Nanobody variants against a DUF7793 domain-containing protein

The target is a DUF7793 domain-containing protein from Echinicola: MQYITTNTQEFQLLDNGIIFSRVLPNKYLELEDGRENLKAVATLAPGKRVAIVVDISQAKGISKECRALYGTKQCAEIQYAAGIVAKSKFSKLLGKFFLGFNKPLFPIRLFSDSTMAMEWLKTMKDDEKK

The starting binder is a nanobody, numbered sequentially along its chain: QVQLQESGGGLVQPGGSLRLSCAASGFTFSNYIMSWVRQAPGEGREWVSDILANGNVTFYADSVKGRFTIARDNVKNTLYLLMDSLKSDDTAVYYCARERITYGYSFKNRYDHWGQGTQVTVSS

The predicted pose of the binder on its target:
């Protein structure tokens, strides 16, 4: 089981091929952080797109530029589905802010529970260009 | 023994083009994210571009976006930087760098091996 930590997130590749990630406590994500985090995902699952759970419950915030990165074709080449986990009222608002201005190129959904996010992602398939 | 060796630098006029190459050996090249980093005289190192292990995703610094193209050949174990529309501000030593595959990834420990660098000089 491989594990990577960036300045702002930790990532774990699970046995089922889904990546579990969480934003580190009190981190604010800038554009460079988003690039580093996408590279971490690609490093954990080389040569294929992945489904990912990201727990943002302890996050401080995210810049417009970093949020916009997750709506790009570059991100869609790395991720095919994402579940965003937000356990508090503040993190739920942050999650809605993240989703509100993006037109994602892959399914992204907000959950209050990481188990529900994981179960949803298990139903998702990367059927891109098959 | 990991080796990275750059070539293709030289003197070029503003608006000109150059293609840099970086020959890699001593490791499984196709497993690593590779980068170009440059250093102008009297300045710190500046990140230029990244390419993911399979070549399908690239990132560029704003200062070079639209003018430079990073590419890789995983059969020949070679990294490339095609530089177009060169400006005097592009004058630097250009380094090929290998990103670390480690637990506990951080910005300060991003690269574990570097080439010797190749000089690019853009002058009128």
């Amino acid at each position: 089981m491989q594990y990577i930590t960036t300045n702002t997130q930790e990532f774990q590749l699970l046995d089922n091929g889904i990546i579990f990630s969480r934003v580190l406590p009190n981190k604010y994500l800038e554009l460079e952080d988003g690039r580093e985090n996408l590279k971490a995902v690609a490093t954990l699952a080389p040569g294929k797109r992945v489904a990912i759970v990201v727990d943002i419950s302890q996050a401080k915030g995210i810049s417009k530029e970093c949020r916009a990165l997750y709506g790009t074709k570059q991100c869609a080449e790395i991720q095919y589905a994402a579940g965003i986990v937000a356990k508090s009222k503040f993190s739920k608002l942050l999650g809605k802010f993240f989703l509100g201005f993006n037109k994602p190129l892959f399914p992204i959904r907000l959950f209050s529970d990481s188990t529900m996010a994981m179960e949803w992602l298990k139903t998702m398939k990367d059927d891109e260009k098959k | 023994q990991v080796q990275l060796q750059e070539s293709g630098g030289g003197l070029v006029q503003p608006g000109g083009s150059l293609r840099l190459s970086c020959a890699a050996s001593g490791f499984t090249f196709s497993n690593y994210i590779m980068s170009w980093v440059r250093q102008a005289p009297g300045e710190g190192r500046e990140w230029v571009s990244d390419i993911l292990a399979n070549g399908n995703v690239t990132f560029y610094a704003d200062s070079v976006k639209g003018r430079f193209t990073i590419a890789r050949d995983n059969v020949k174990n070679t990294l490339y930087l095609l530089m177009d529309s060169l400006k005097s501000d592009d004058t630097a030593v250009y380094y090929c760098a290998r990103e670390r595959i480690t637990y506990g990834y951080s910005f300060k420990n991003r690269y574990d091996h570097w080439g010797q660098g190749t000089q690019v000089t853009v002058s009128s």

Every structure and binding outcome here comes from a computed prediction, not a measurement.

Q: What does A53F, in the binder's CDR2, do to the starting design?

A: Predicted affinity increases. Alanine has no steady contact with the target, whereas phenylalanine rests against target helix residues A42 and T43. Their small side chains probably leave a surface that a broad ring can cover. This design becomes the reference, on which further mutations are made.

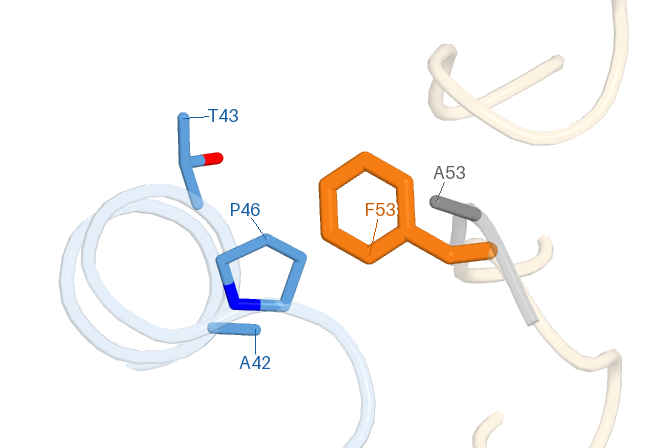
A53F beside target A42, T43 and P46, with the old side chain in gray, the new one in orange and target residues in blue. In every panel, a dashed line is a polar contact in that particular model; the discussion ignores those that don't recur across predictions.

Q: How does E99A, in CDR3, compare with the reference?

A: It is predicted to bind far more weakly. The binder's glutamate lies against target K39 and forms a salt bridge with it. Alanine has neither the reach nor the charge for this, a likely cause of the loss, although the design yields no reliable pose to inspect.

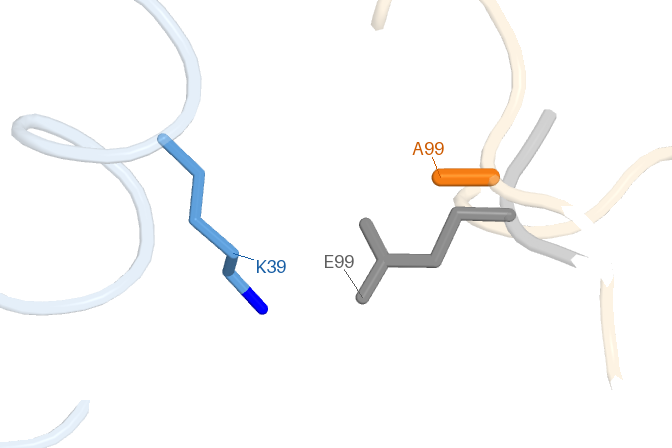
E99A, shown with target K39.

Q: What happens with R110W, further along CDR3?

A: Predicted affinity decreases. The arginine forms a salt bridge with target E36 but also sits near the like charge of target K39. Tryptophan removes both attraction and repulsion while adding a bulky ring. The complex cannot be modelled with confidence, so the effects of charge and size remain unresolved.

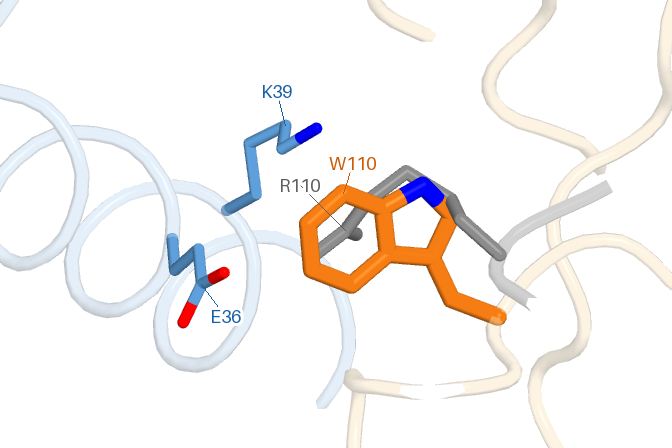
R110W near target E36 and K39.

Q: What is the effect of D50E, in CDR2?

A: The design is predicted to bind much more weakly. The binder's aspartate makes a salt bridge with target K39, and glutamate carries the same charge one carbon further out. No dependable pose emerges, but the result suggests that this pairing needs the right length as well as the right charge.

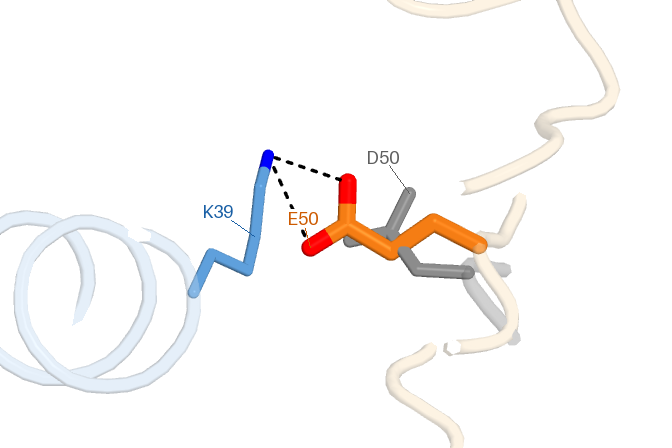
D50E alongside target K39.

Q: How does the CDR3 pair E99L+F107R fare?

A: Predicted affinity decreases, and neither mutation is kept from this design. Leucine still touches target K39 but cannot form the glutamate's salt bridge. Arginine gains a salt bridge with target E32, which phenylalanine only grazes. Elsewhere, binder I101 and Y105 pick up contacts with target T43 and T6, respectively, and binder K65 nears the like charge of target R35. Given E99A, the lost acid is a plausible cause, but this design alone cannot separate the mutations.

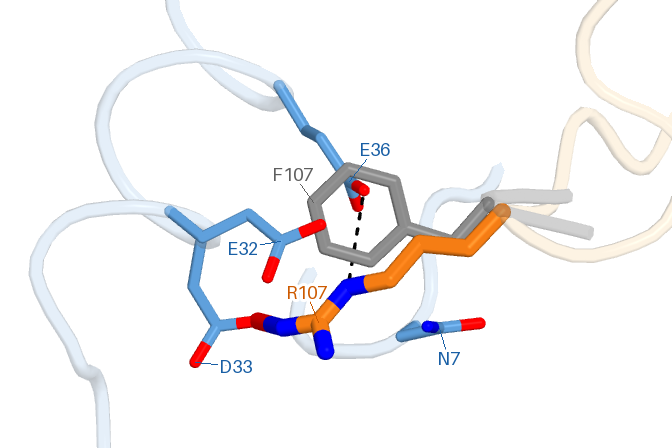
F107R from the pair, with target N7, E32, D33 and E36.

Q: What follows from F53V, in CDR2?

A: Predicted affinity decreases sharply. Valine is hydrophobic too, but it is short and branched, and probably cannot cover target A42 and T43 as the ring does. Its own contacts are unknown because the binder's placement is uncertain. The reference keeps F53.

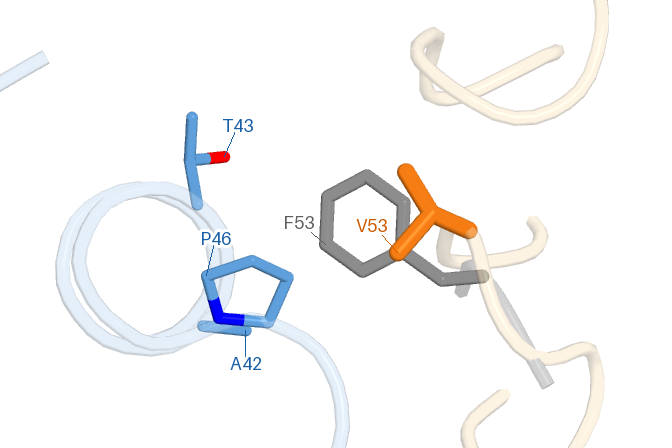
F53V next to target A42, T43 and P46.

Q: What does F107R do by itself?

A: The design is predicted to bind more tightly and becomes the reference. Where phenylalanine only skims target E32, arginine lies along target E32 and E36 and forms salt bridges with E32, D33 and E36. A long, positive side chain suits this acidic stretch of helix. The result also points to E99L as the liability in the earlier pair.

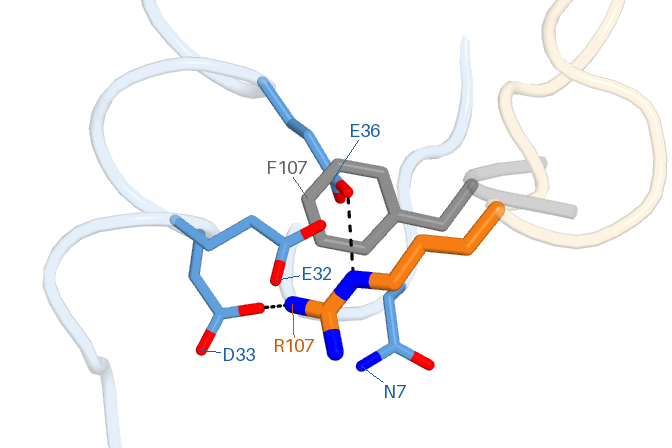
F107R alone, with target N7, E32, D33 and E36.

Q: Does Y103L, in CDR3, change the prediction?

A: Predicted affinity is about the same. Tyrosine and leucine both make only glancing contact with the target strand at Y3, I4 and T5, so the ring seems to contribute little. Binder Y105 gains a contact with target E36, without an evident net benefit. The reference retains Y103.

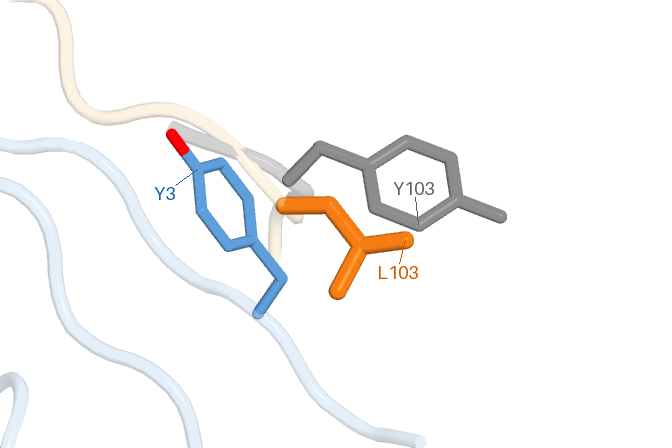
Y103L beside target Y3.

Q: What comes of Y103D+R107N, both in CDR3?

A: This design is predicted to bind far more weakly. Aspartate, like tyrosine, hardly engages the target strand. Asparagine gives up the arginine's salt bridges to target E32, D33 and E36 and just brushes target N7. Binder R110 also loses a salt bridge that it makes with target E32 in the reference. The lost charge pairing is a likely explanation, though a cost from Y103D cannot be excluded.

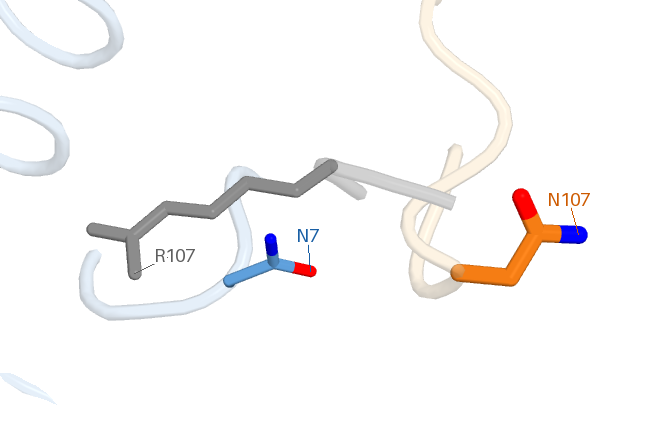
R107N near target N7, with the old binder laid onto the new pose.

Q: Where does F53P+V57I, in CDR2, leave the binder?

A: Predicted affinity decreases greatly. In the reference, binder F53 covers target A42 and T43, while binder V57 nestles against target Q74, E77 and I78. Proline removes the ring and constrains the backbone, and isoleucine adds bulk at an existing contact. Either could do harm, and there is no trustworthy pose to help distinguish them.

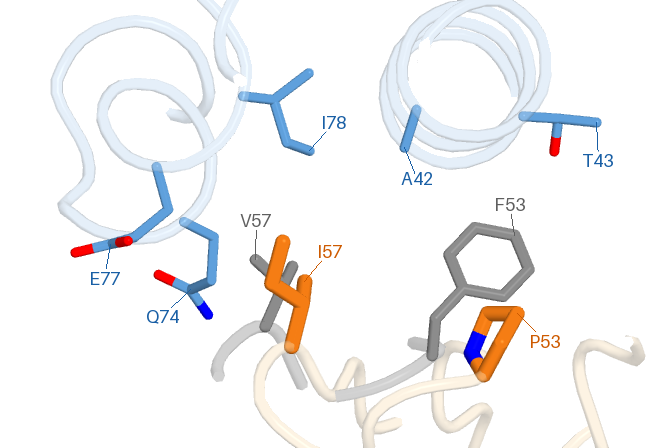
F53P and V57I among target A42, T43, Q74, E77 and I78.

Q: What happens with N56R+G104Y, in CDR2 and CDR3?

A: Predicted affinity increases, and both mutations join the reference. Asparagine only grazes target Q74 and E77, whereas arginine forms a salt bridge with E77. Tyrosine settles against target T5, which glycine scarcely meets. Binder Y105 also gains contact with target E36, while binder R110 loses its salt bridge with target E32. The new charge pair and the added packing could each help, but neither mutation is tested alone.

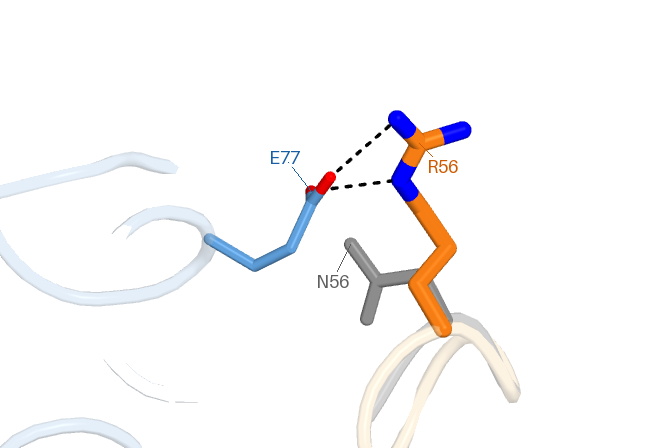
N56R, shown with target E77.

Q: How does R107D, in CDR3, compare with this reference?

A: It is predicted to bind much more weakly. The arginine's salt bridges with target E32, D33 and E36 disappear, and aspartate places a negative charge close to E32. Attraction to the acidic patch apparently gives way to repulsion.

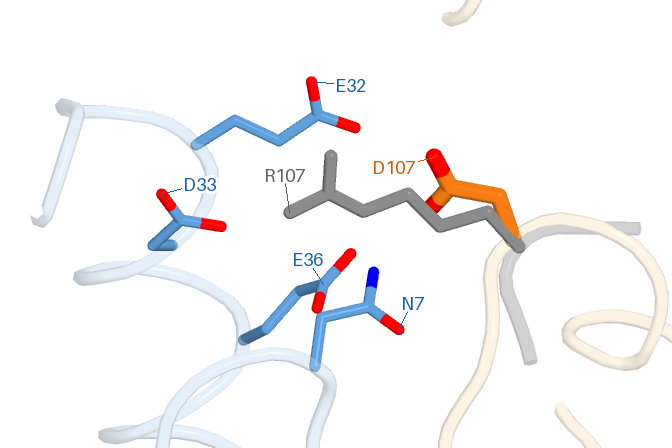
R107D with target N7, E32, D33 and E36.

Q: What is the outcome of E99R, in CDR3?

A: Predicted affinity decreases steeply. The glutamate that pairs with target K39 becomes a longer residue with the lysine's own charge. Repulsion or crowding is only an inference, since the binder has no reliable placement. Still, the results for alanine, leucine and arginine all fit a need for an acid here.

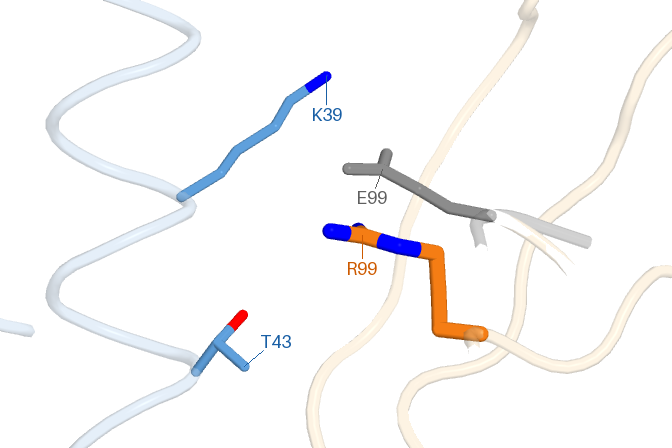
E99R near target K39 and T43.

Q: What does R107F, a return to the starting residue, do?

A: The design is predicted to bind more weakly. Phenylalanine rests against target N7, in a loop, but offers no charge to target E32, D33 and E36. The loss is smaller than with aspartate, consistent with a neutral ring giving up the salt bridges without adding repulsion.

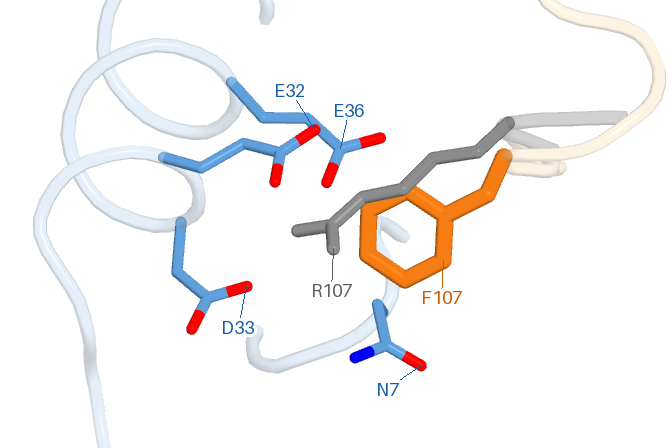
R107F beside target N7, E32, D33 and E36.

Q: How does I33L, in CDR1, fare?

A: Predicted affinity decreases by a wide margin. Isoleucine and leucine both lie against target K39, so the contacts do not explain the result. The two are the same size but branch at different carbons, which may matter for the fit beside the lysine.

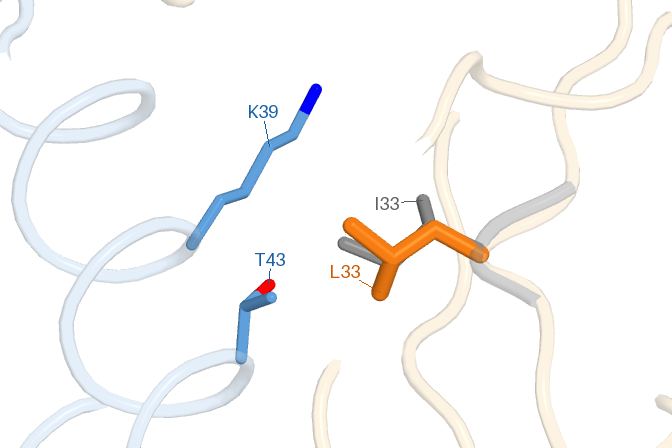
I33L alongside target K39 and T43.

Q: What follows from R107H, in CDR3?

A: The binder is predicted to bind more weakly. Histidine makes only faint contact with target E32 and E36, and the arginine's salt bridges are gone. Being shorter and mostly uncharged at neutral pH, it is probably a poor substitute at this acidic patch. R107 stays in the reference.

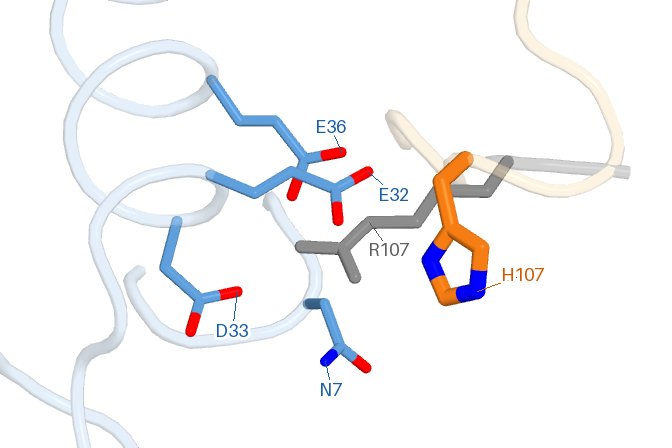
R107H among target N7, E32, D33 and E36.

Q: What is the effect of Y105F, in CDR3?

A: Predicted affinity is essentially unchanged, and the reference keeps tyrosine. Both residues form a backbone-to-backbone hydrogen bond with target T5 and lie against target T6 and E36. Phenylalanine also touches target I4, K39 and A40, with no clear advantage. The hydroxyl appears dispensable when the ring and the backbone bond remain.

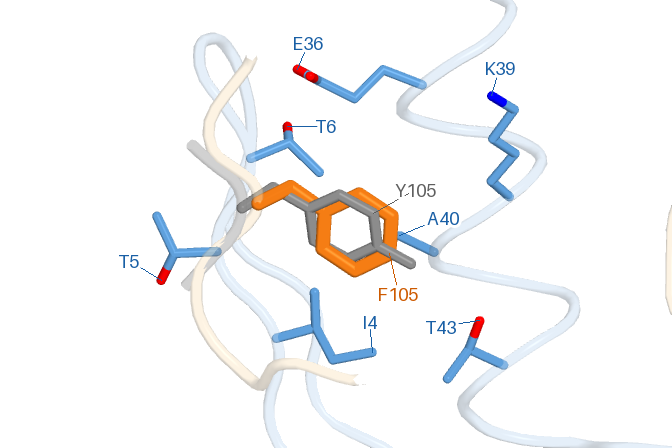
Y105F with target I4, T5, T6, E36, K39, A40 and T43.

Q: What comes of I33T, in CDR1?

A: The design is predicted to bind far more weakly. The smaller, more polar threonine hardly reaches target K39, against which isoleucine sits. Binder F53 gains a contact with target P46, but this evidently does not compensate. Taken with I33L, the result suggests that isoleucine's particular shape matters.

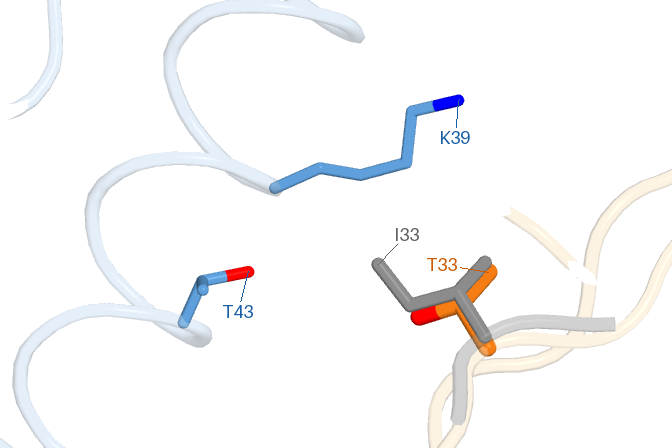
I33T next to target K39 and T43.

The best design overall carries A53F+N56R+G104Y+F107R and is predicted to bind far more tightly than the start, with a confidently modelled interface. Its sequence is: QVQLQESGGGLVQPGGSLRLSCAASGFTFSNYIMSWVRQAPGEGREWVSDILFNGRVTFYADSVKGRFTIARDNVKNTLYLLMDSLKSDDTAVYYCARERITYYYSRKNRYDHWGQGTQVTVSS

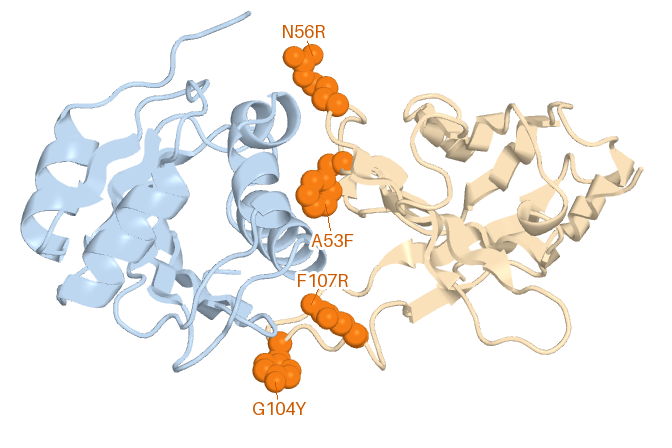
The whole final complex, with the target in pale blue, the binder in pale orange and the side chains that differ from the start as orange spheres.

Against this target, the predictions favor a binder that surrounds target K39 with well-placed acids and close hydrophobic packing. Binder D50 and E99 supply the salt bridges, while binder I33, L52 and F59 lie against the lysine. They also favor arginine at binder position 107, facing target E32, D33 and E36, and a large ring at position 53, over target A42 and T43. Binder R56 and Y104, meeting target E77 and T5, are favored as a pair.

Along the target strand, binder residues 103 and 105 hydrogen-bond to target T5 through their backbones, and these positions tolerate leucine and phenylalanine, respectively. Binder V57 and T58 meet the helix around target Q74, though neither is varied alone.

The predictions argue against removing the acid at binder position 99, putting a neutral or acidic residue at 107, shrinking the ring at 53 or placing tryptophan at 110. Around target K39, even mild-looking mutations such as D50E and I33L greatly decrease predicted affinity, so side-chain length and branching deserve as much care as charge.